Scientist: The target is pig 14 kDa phosphohistidine phosphatase: AAAADLAQIPDVDIDSDGVFKYVLIRVHAVSPPGTPAGESKEIVRGYKWAEYHADIYDKVSGEMQKKGIDCECLGGGRISHQSQDKKIHVYGYSMGYGRAQHSISTEKIKARYPDYSVTWADDGY

The starting binder is an antibody Fv: VH: QVQLQESGPGLVKPSETLSLTCTVSGFSFKESALHWVRQAPGKGLEWLGVIFGDGSTDYNTPFTSRLTISVDTSKNQFSLKLSSVTAADTAVYYCARDVWFPFDHWGQGTLVTVSS VL: EIVLTQSPDFQSVTPKEKVTITCRASQSLFLILHWYQQKPDQSPKLLIKHANELDSGIPSRFSGSGSGTDFTLTINSLEAEDAATYYCQQTLKYPFTFGQGTKLEIK

Modelled complex:
């Protein structure tokens, strides 16, 4: 069977304004037995509707499972998105999943929002 | 339904240890944190520290040598101990939840008076 | 540590008037600033989260604005029950800190 096509999965999908929880997820294309391991990439997902980091991960991993794509949560945090000022700040952590490597998340976000000031911090919350 | 309730002795002698319990219900400890905040009579709010469900903590700097916050998730209880108290530690002590938005639920508060 | 300075410390206000309270931070908070109301002998109550988002059940006469280091809480048509002390709080970095409070009394 053919490996799942990861290119159709957006690297970043986050809400446009406010402060909300986010997770960094590694997605894996499942390879047929006896072939090289499939591709993987990291994706950023963050939504205002989520009360817990697990709410985001469960939704996204459930959608990926339907497409034959395995997921691994690499941690979480929070995003402050100020679309009027073109600023995004990535910080914090998930108690259940740990602190995401925000530098990876930030590089993905910069690629999606090339005209924004995107910053991150590991200190504090 | 989220509930928080502080309990403990209302009077503590100088140099002794202040001990309080916050009993909680109606939310998951896996994605939440419990904060302690105090308010001296007629004064503003002062954040003391936070504890997470896994027992990890962060304390406000002036309290790092005197403050211990702990959790017993099997009993839905969080504890605060503040050692070597003085009259300056007289305050109403609150516990507050942090899950979705900071401090969206607070206990009713308990007054602790430090007096000989 | 991030210092929050509110202004004014105290204000005597007339019902139906517009009231503004400011909070200035010693460093940028982005949007990560919250407002609480505390009435005598009560616990603080969350009014506004993340600078400008009203908490559920809060009357629309309350609004928040600002970002970075300068934030404002506005009460557009003051009601008698709005007499209280108001605090700003940052949760960007530990230690979390509050402003010193602004007390509103009715004339």
């Amino acid at each position: 069977a053919a490996a799942a096509d990861l290119a159709q999965i957006p690297d970043v999908d986050i809400d446009s304004d406010g402060v909300f929880k986010y997770v960094l997820i590694r997605v894996h294309a499942v390879s047929p037995p006896g072939t090289p391991a499939g591709e993987s990439k990291e994706i950023v997902r963050g939504y205002k509707w989520a009360e817990y980091h697990a709410d985001i991960y469960d939704k996204v991993s459930g959608e990926m499972q339907k497409k034959g794509i395995d997921c691994e949560c690499l941690g979480g945090g929070r995003i402050s998105h100020q679309s009027q000022d073109k600023k995004i700040h990535v910080y914090g952590y998930s108690m259940g999943y740990g602190r995401a490597q925000h530098s990876i998340s930030t590089e993905k976000i910069k690629a999606r929002y090339p005209d924004y000031s995107v910053t991150w911090a590991d200190d504090g919350y | 339904q989220v509930q928080l309730q502080e309990s403990g002795p209302g009077l503590v002698k100088p140099s002794e240890t202040l001990s309080l319990t916050c009993t909680v219900s109606g939310f998951s400890f896996k994605e939440s944190a419990l904060h302690w905040v105090r308010q001296a009579p007629g004064k503003g709010l002062e954040w003391l520290g936070v504890i997470f469900g896994d027992g990890s903590t962060d304390y406000n700097t002036p309290f790092t040598s005197r403050l211990t916050i702990s959790v017993d998730t099997s009993k839905n209880q969080f504890s605060l101990k503040l050692s070597s108290v003085t009259a300056a530690d007289t305050a109403v002590y609150y516990c507050a939840r942090d899950v979705w938005f900071p401090f969206d639920h607070w206990g009713q508060g308990t007054l602790v008076t430090v007096s000989s | 540590e991030i210092v929050l300075t509110q202004s004014p410390d105290f204000q005597s206000v007339t019902p139906k008037e517009k009231v503004t309270i400011t909070c200035r931070a010693s460093q940028s908070l982005f949007l990560i600033l919250h407002w609480y109301q505390q009435k005598p002998d009560q616990s603080p109550k969350l009014l506004i989260k993340h600078a400008n988002e009203l908490d559920s059940g809060i009357p629309s006469r309350f609004s928040g604005s600002g970002s970075g280091t300068d934030f404002t809480l506005t009460i557009n048509s003051l009601e008698a029950e709005d007499a209280a002390t108001y605090y700003c709080q940052q949760t960007l970095k530990y230690p979390f800190t509050f402003g010193q409070g602004t007390k509103l009394e009715i004339k």

Where is the site?

Colleague: Mostly on loops, including Lys48 to Tyr52, Tyr93 to Gly96 and Asp123 to Tyr125, plus strand residues such as Lys21 and Tyr91. Antibody residues carry H: or L: for heavy or light, numbered sequentially along each chain; unprefixed residues are the target's. All structures and binding changes here are computed, not measured.

Scientist: The first candidate changes H:Lys30 to Arg and H:Ser32 to Val. Both original residues graze Met95, and the lysine also Gly96. Is binding preserved, improved or reduced?

Colleague: Greatly reduced, in the prediction. No reliable placement emerges, which such faint original contacts don't explain. The start remains our baseline.

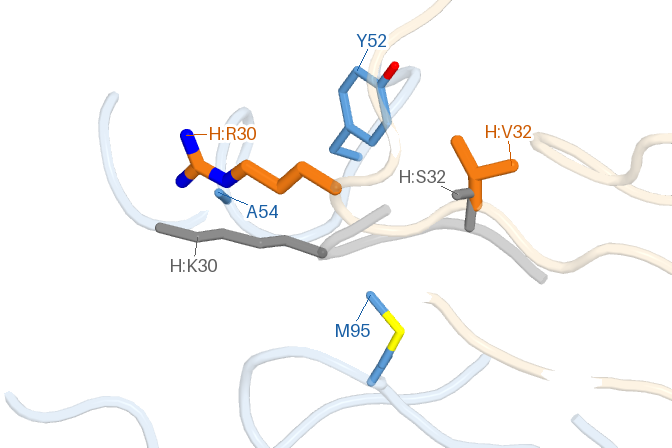
H:Lys30 to Arg and H:Ser32 to Val, old side chains gray and new orange, with the target's Tyr52, Ala54 and Met95 in blue. Throughout, dashed lines are the polar contacts of just the one model drawn; the text goes by what most predictions agree on, which may be fewer bonds.

Scientist: What does pairing H:Lys30 to Arg with L:Ile32 to Ser do? The isoleucine rests against Tyr91.

Colleague: It sharply weakens predicted binding, leaving the docking uncertain. Serine may give Tyr91 too little nonpolar surface, though neither edit is isolated.

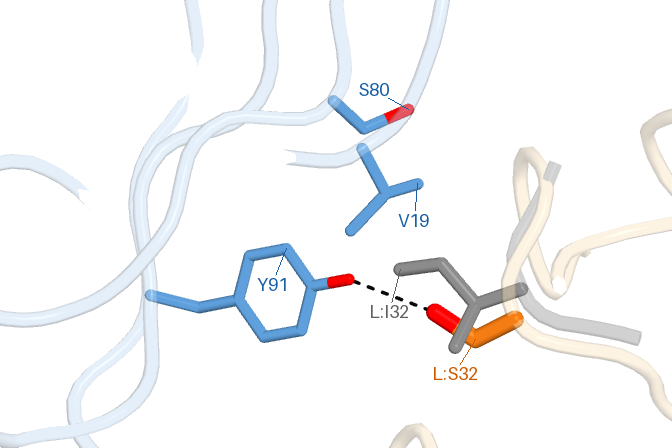
L:Ile32 to Ser, with Val19, Ser80 and Tyr91.

Scientist: Is H:Lys30 to Arg an improvement alongside H:Ser56 to Arg? That serine has no consistent target contact.

Colleague: Yes, a predicted improvement, and both edits enter the baseline. H:Arg30 still grazes Met95 and Gly96, while H:Arg56 reaches Tyr93. Arginine's long, flat-tipped side chain suits aromatic rings, perhaps outweighing H:Trp100's lost contact with Lys48 and Trp49.

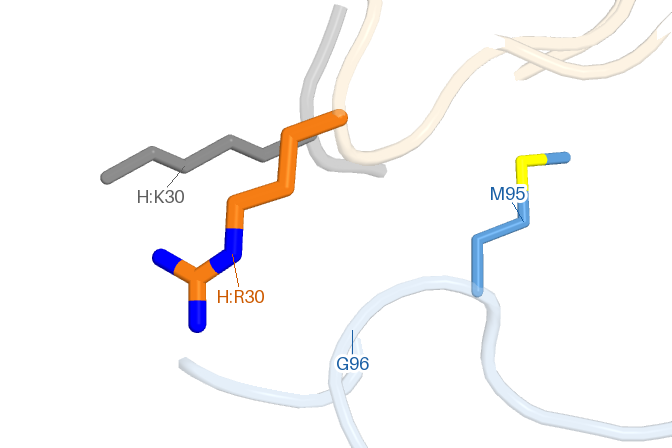
H:Lys30 to Arg, with Met95 and Gly96.

Scientist: Take H:Val99 to Trp with L:Tyr94 to Gln. The valine meets Glu51 and Tyr52, its backbone hydrogen-bonding to Lys21; the tyrosine covers Gly124 and Tyr125. Does this retain, exceed or fall short of baseline binding?

Colleague: It is predicted to fall far short. H:Trp99 hydrogen-bonds to Glu51 and keeps Tyr52 but loses the Lys21 bond, while L:Gln94 only brushes Tyr125. Either loss could matter.

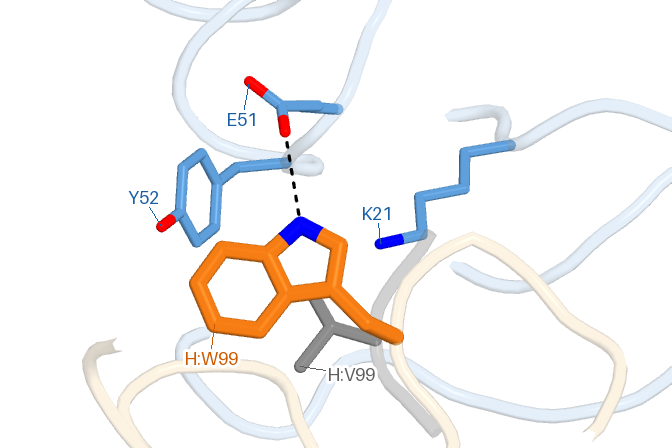
H:Val99 to Trp, with Lys21, Glu51 and Tyr52.

Scientist: How does binding fare after L:Ile32 to Trp and L:Glu53 to His? The isoleucine contacts Ser80 and Tyr91; the glutamate skims Gly18, Val19 and Lys48.

Colleague: Modelled binding is greatly reduced, with no dependable arrangement. Tryptophan may be too bulky here, and removing a negative charge near Lys48 may also cost something.

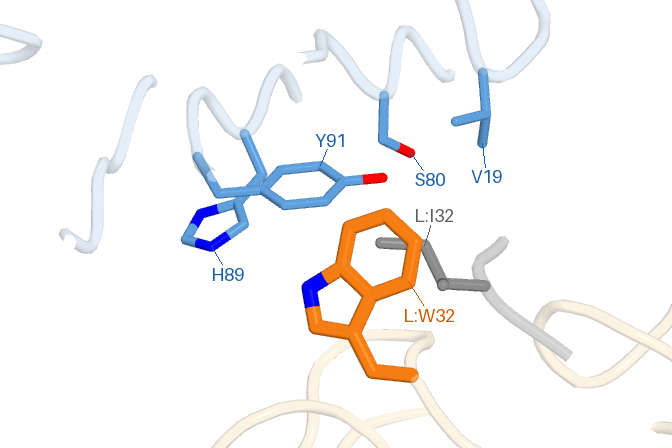
L:Ile32 to Trp, with Val19, Ser80, His89 and Tyr91.

Scientist: What do H:Val99 to Tyr and L:Phe30 to His do? The valine sits by Lys21, Glu51 and Tyr52, the phenylalanine against His89.

Colleague: Predicted binding holds steady, so the baseline stays. H:Tyr99 hydrogen-bonds to Glu51 and L:His30 to His89, both keeping their packing. These gains may offset losing the Lys21 bond and contacts elsewhere with Tyr93 and Tyr125.

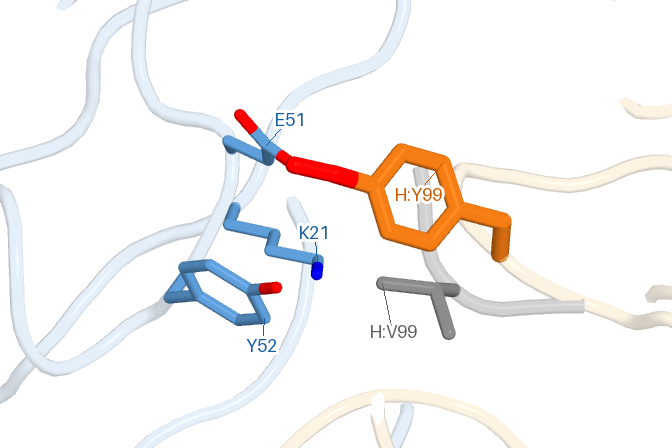
H:Val99 to Tyr, with Lys21, Glu51 and Tyr52.

Scientist: Is H:Trp100 to Ser with L:Ile32 to Asn an improvement? The tryptophan lies against Ala50 and Glu51, the isoleucine against Ser80 and Tyr91.

Colleague: No, a predicted regression. H:Ser100 hydrogen-bonds with Lys21, Glu51 and Arg78, and L:Asn32 with Tyr91, while L:Lys93 loses its packing against Asp123. Polar groups must shed water to pair up, so the new bonds may not repay the lost nonpolar bulk.

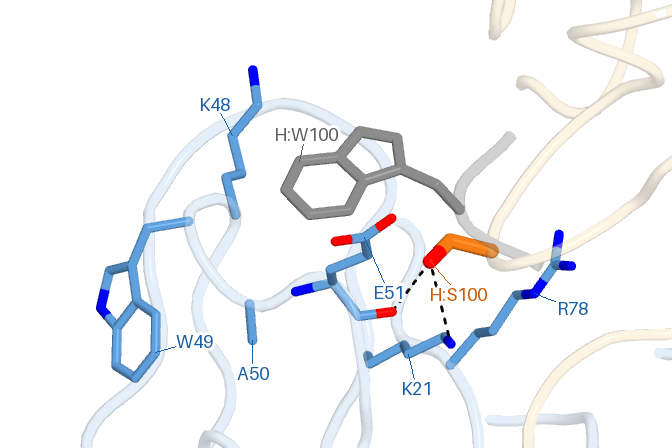
H:Trp100 to Ser, with Lys21, Ala50, Glu51 and Arg78.

Scientist: How do H:Phe52 to Asp and L:Thr91 to Phe compare with the baseline? H:Phe52 contacts Tyr93 and Met95; the threonine grazes Tyr91 and Tyr125.

Colleague: The candidate falls short in predicted binding. L:Phe91 meets Tyr125, but H:Asp52 keeps only Met95. A carboxylate probably suits that hydrophobic patch poorly.

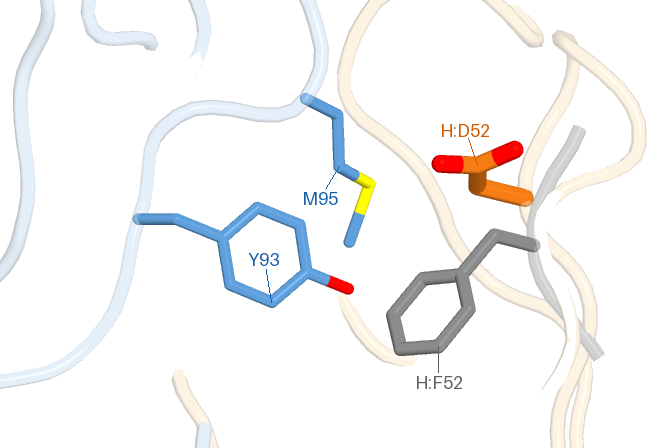
H:Phe52 to Asp, with Tyr93 and Met95.

Scientist: Is binding preserved, improved or reduced by L:Thr91 to Leu, at that same spot, plus L:Lys93 to Asn? The lysine lies along Asp123.

Colleague: Reduced, as computed. L:Leu91 only skims Tyr125, and L:Asn93 hardly reaches Asp123. Losing a long, positive side chain beside that acid is a plausible cause.

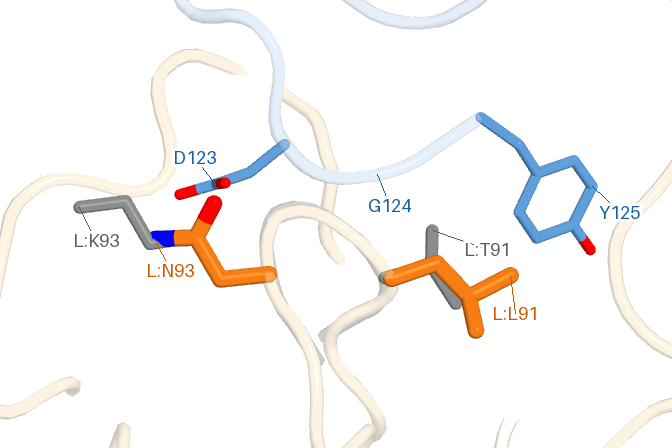
L:Lys93 to Asn and L:Thr91 to Leu, with Asp123, Gly124 and Tyr125.

Scientist: What happens with H:Glu31 to Ile and L:Phe96 to Val? The originals contact Tyr52 and Tyr125, respectively.

Colleague: Predicted binding weakens severely, and no trustworthy complex emerges. Isoleucine lacks glutamate's polar tip, and valine may be too short to reach Tyr125; either could be responsible.

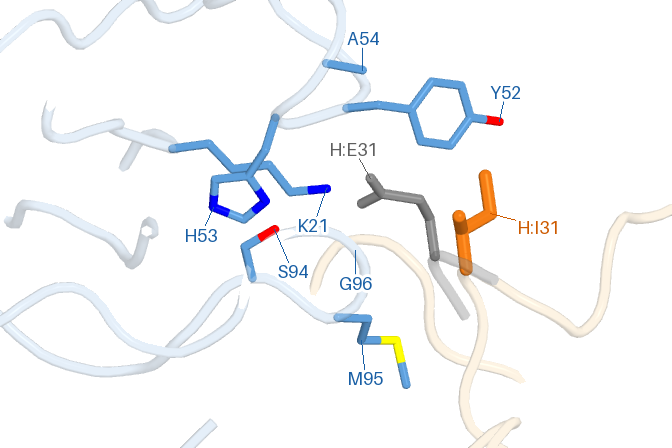
H:Glu31 to Ile, with Lys21, Tyr52 and His53.

Scientist: Do H:Ser32 to Val and H:Phe52 to Leu improve binding? The serine grazes Met95; the phenylalanine covers Tyr93 and Met95.

Colleague: Yes, a predicted improvement, and both carry forward. H:Val32 and H:Leu52 keep those same contacts, so the gain has no obvious explanation. H:Arg30 with H:Val32 fared badly earlier, suggesting their effect depends on the surrounding residues.

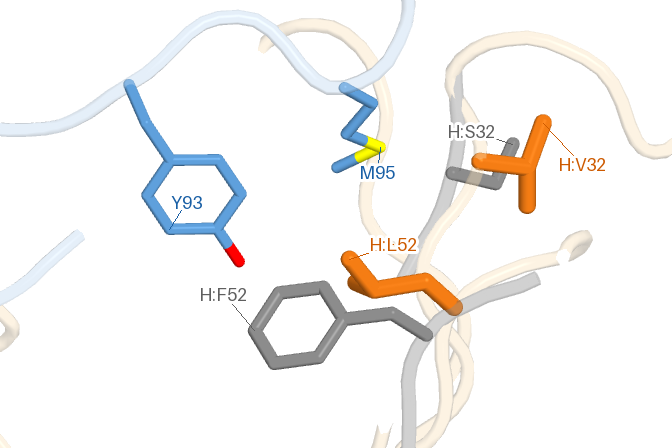
H:Phe52 to Leu and H:Ser32 to Val, with Tyr93 and Met95.

Scientist: Where do H:Gly53 to Ser and L:Thr91 to Asp stand against this baseline? The glycine lacks a consistent contact; the threonine brushes Tyr91 and Tyr125.

Colleague: They slightly exceed its predicted binding and are kept. H:Ser53 grazes Met95, L:Asp91 skims Arg78 and Tyr91, and H:His35 gains a hydrogen bond to Tyr125. Charge attraction to Arg78 might contribute.

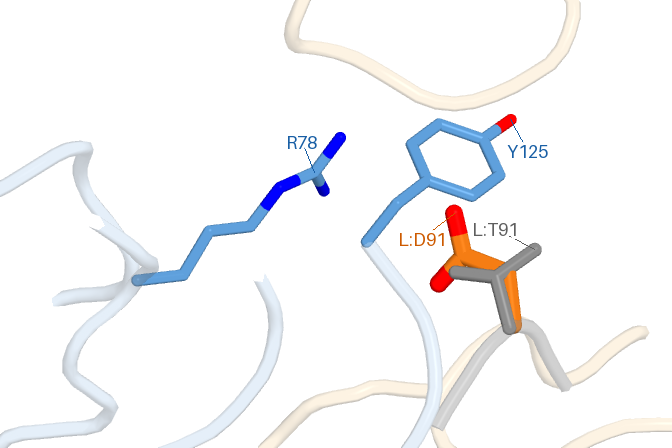
L:Thr91 to Asp, with Arg78 and Tyr125.

Scientist: How does binding respond to H:Phe103 to Leu and L:Tyr94 to Phe? H:Phe103 has no regular target partner; the tyrosine covers Gly124 and Tyr125.

Colleague: It improves in the prediction, and both join the baseline. L:Phe94 keeps those contacts, H:Leu103 still has none, and H:Trp100 gains Trp49 and Ala50 while leaving Lys21. The hydroxyl seems dispensable, and the leucine may act indirectly through its loop.

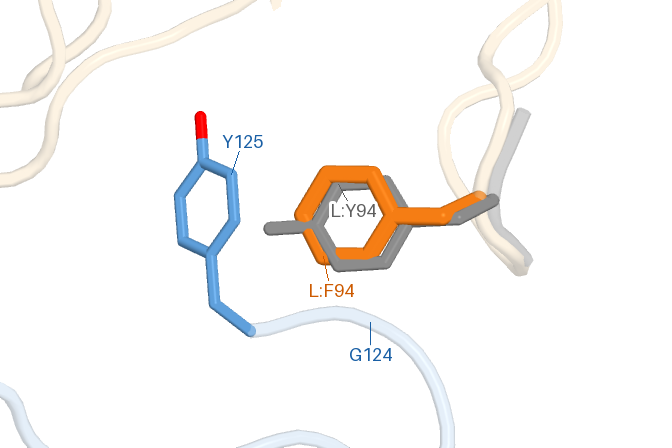
L:Tyr94 to Phe, with Gly124 and Tyr125.

Scientist: What do H:Ala33 to Gly and L:Asp55 to Glu do? The alanine touches Tyr125; the aspartate makes no lasting contact.

Colleague: Nothing notable; predicted binding holds, and the baseline stays. H:Gly33 brushes Met95 and Tyr125, and L:Glu55 remains unengaged. The alanine's methyl group may matter little.

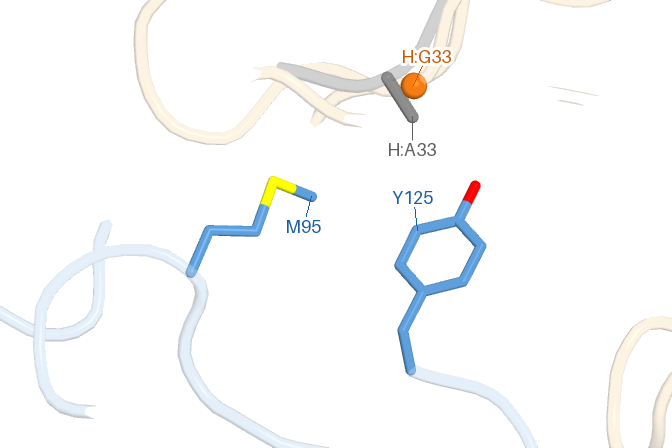
H:Ala33 to Gly, with Met95 and Tyr125.

Scientist: Consider L:Ile32 to Leu and L:Phe94 to Leu. The isoleucine meets Tyr91, the phenylalanine Gly124 and Tyr125. Does this retain, exceed or fall short of baseline binding?

Colleague: It falls short, by prediction. L:Leu32 keeps Tyr91 and adds Val19, and L:Asp91 forms a salt bridge with Arg78, but L:Leu94 loses its hold on the target. The missing ring is the likelier cause.

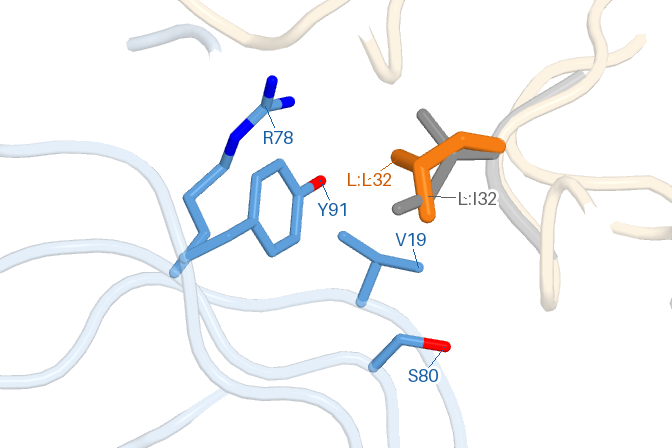
L:Ile32 to Leu, with Val19, Arg78, Ser80 and Tyr91.

Scientist: Which design is best overall?

Colleague: The one carrying H:Arg30, H:Val32, H:Leu52, H:Ser53, H:Arg56, H:Leu103, L:Asp91 and L:Phe94. It has a confidently modelled interface and far better predicted binding than the start: VH: QVQLQESGPGLVKPSETLSLTCTVSGFSFREVALHWVRQAPGKGLEWLGVILSDGRTDYNTPFTSRLTISVDTSKNQFSLKLSSVTAADTAVYYCARDVWFPLDHWGQGTLVTVSS VL: EIVLTQSPDFQSVTPKEKVTITCRASQSLFLILHWYQQKPDQSPKLLIKHANELDSGIPSRFSGSGSGTDFTLTINSLEAEDAATYYCQQDLKFPFTFGQGTKLEIK

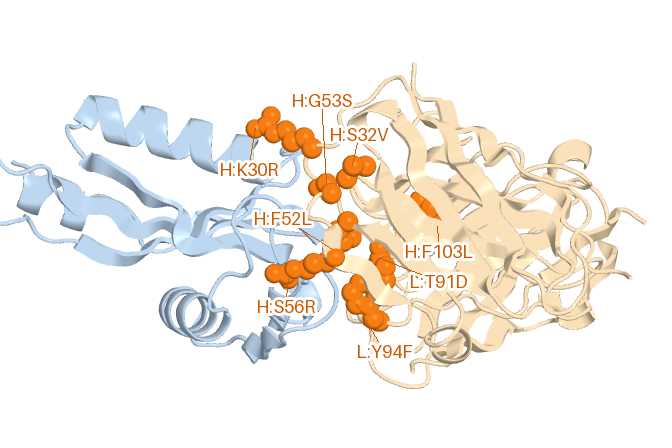
The whole final complex, target pale blue and binder pale orange, with side chains that differ from the start as orange spheres.

Scientist: So what does this target want from a binder?

Colleague: The predictions favor surrounding Tyr125 with aromatic rings at L:94 and L:96 and hydrogen bonds from H:His35 and H:Asp98. They favor hydrophobic H:Leu52 against Tyr93 and Met95, with H:Arg56 alongside, a medium aliphatic residue at L:32 against Tyr91, and H:Trp100 across Trp49 to Glu51. Charges pair up too: H:Glu31 with Lys21, L:Glu53 with Lys48, and L:Lys93 beside Asp123.

They argue against removing those rings or paired charges, putting aspartate at H:52, or making L:32 polar or very bulky. Extra hydrogen bonds are no assured substitute for packing. Since the edits come in pairs, each single-position preference remains an inference.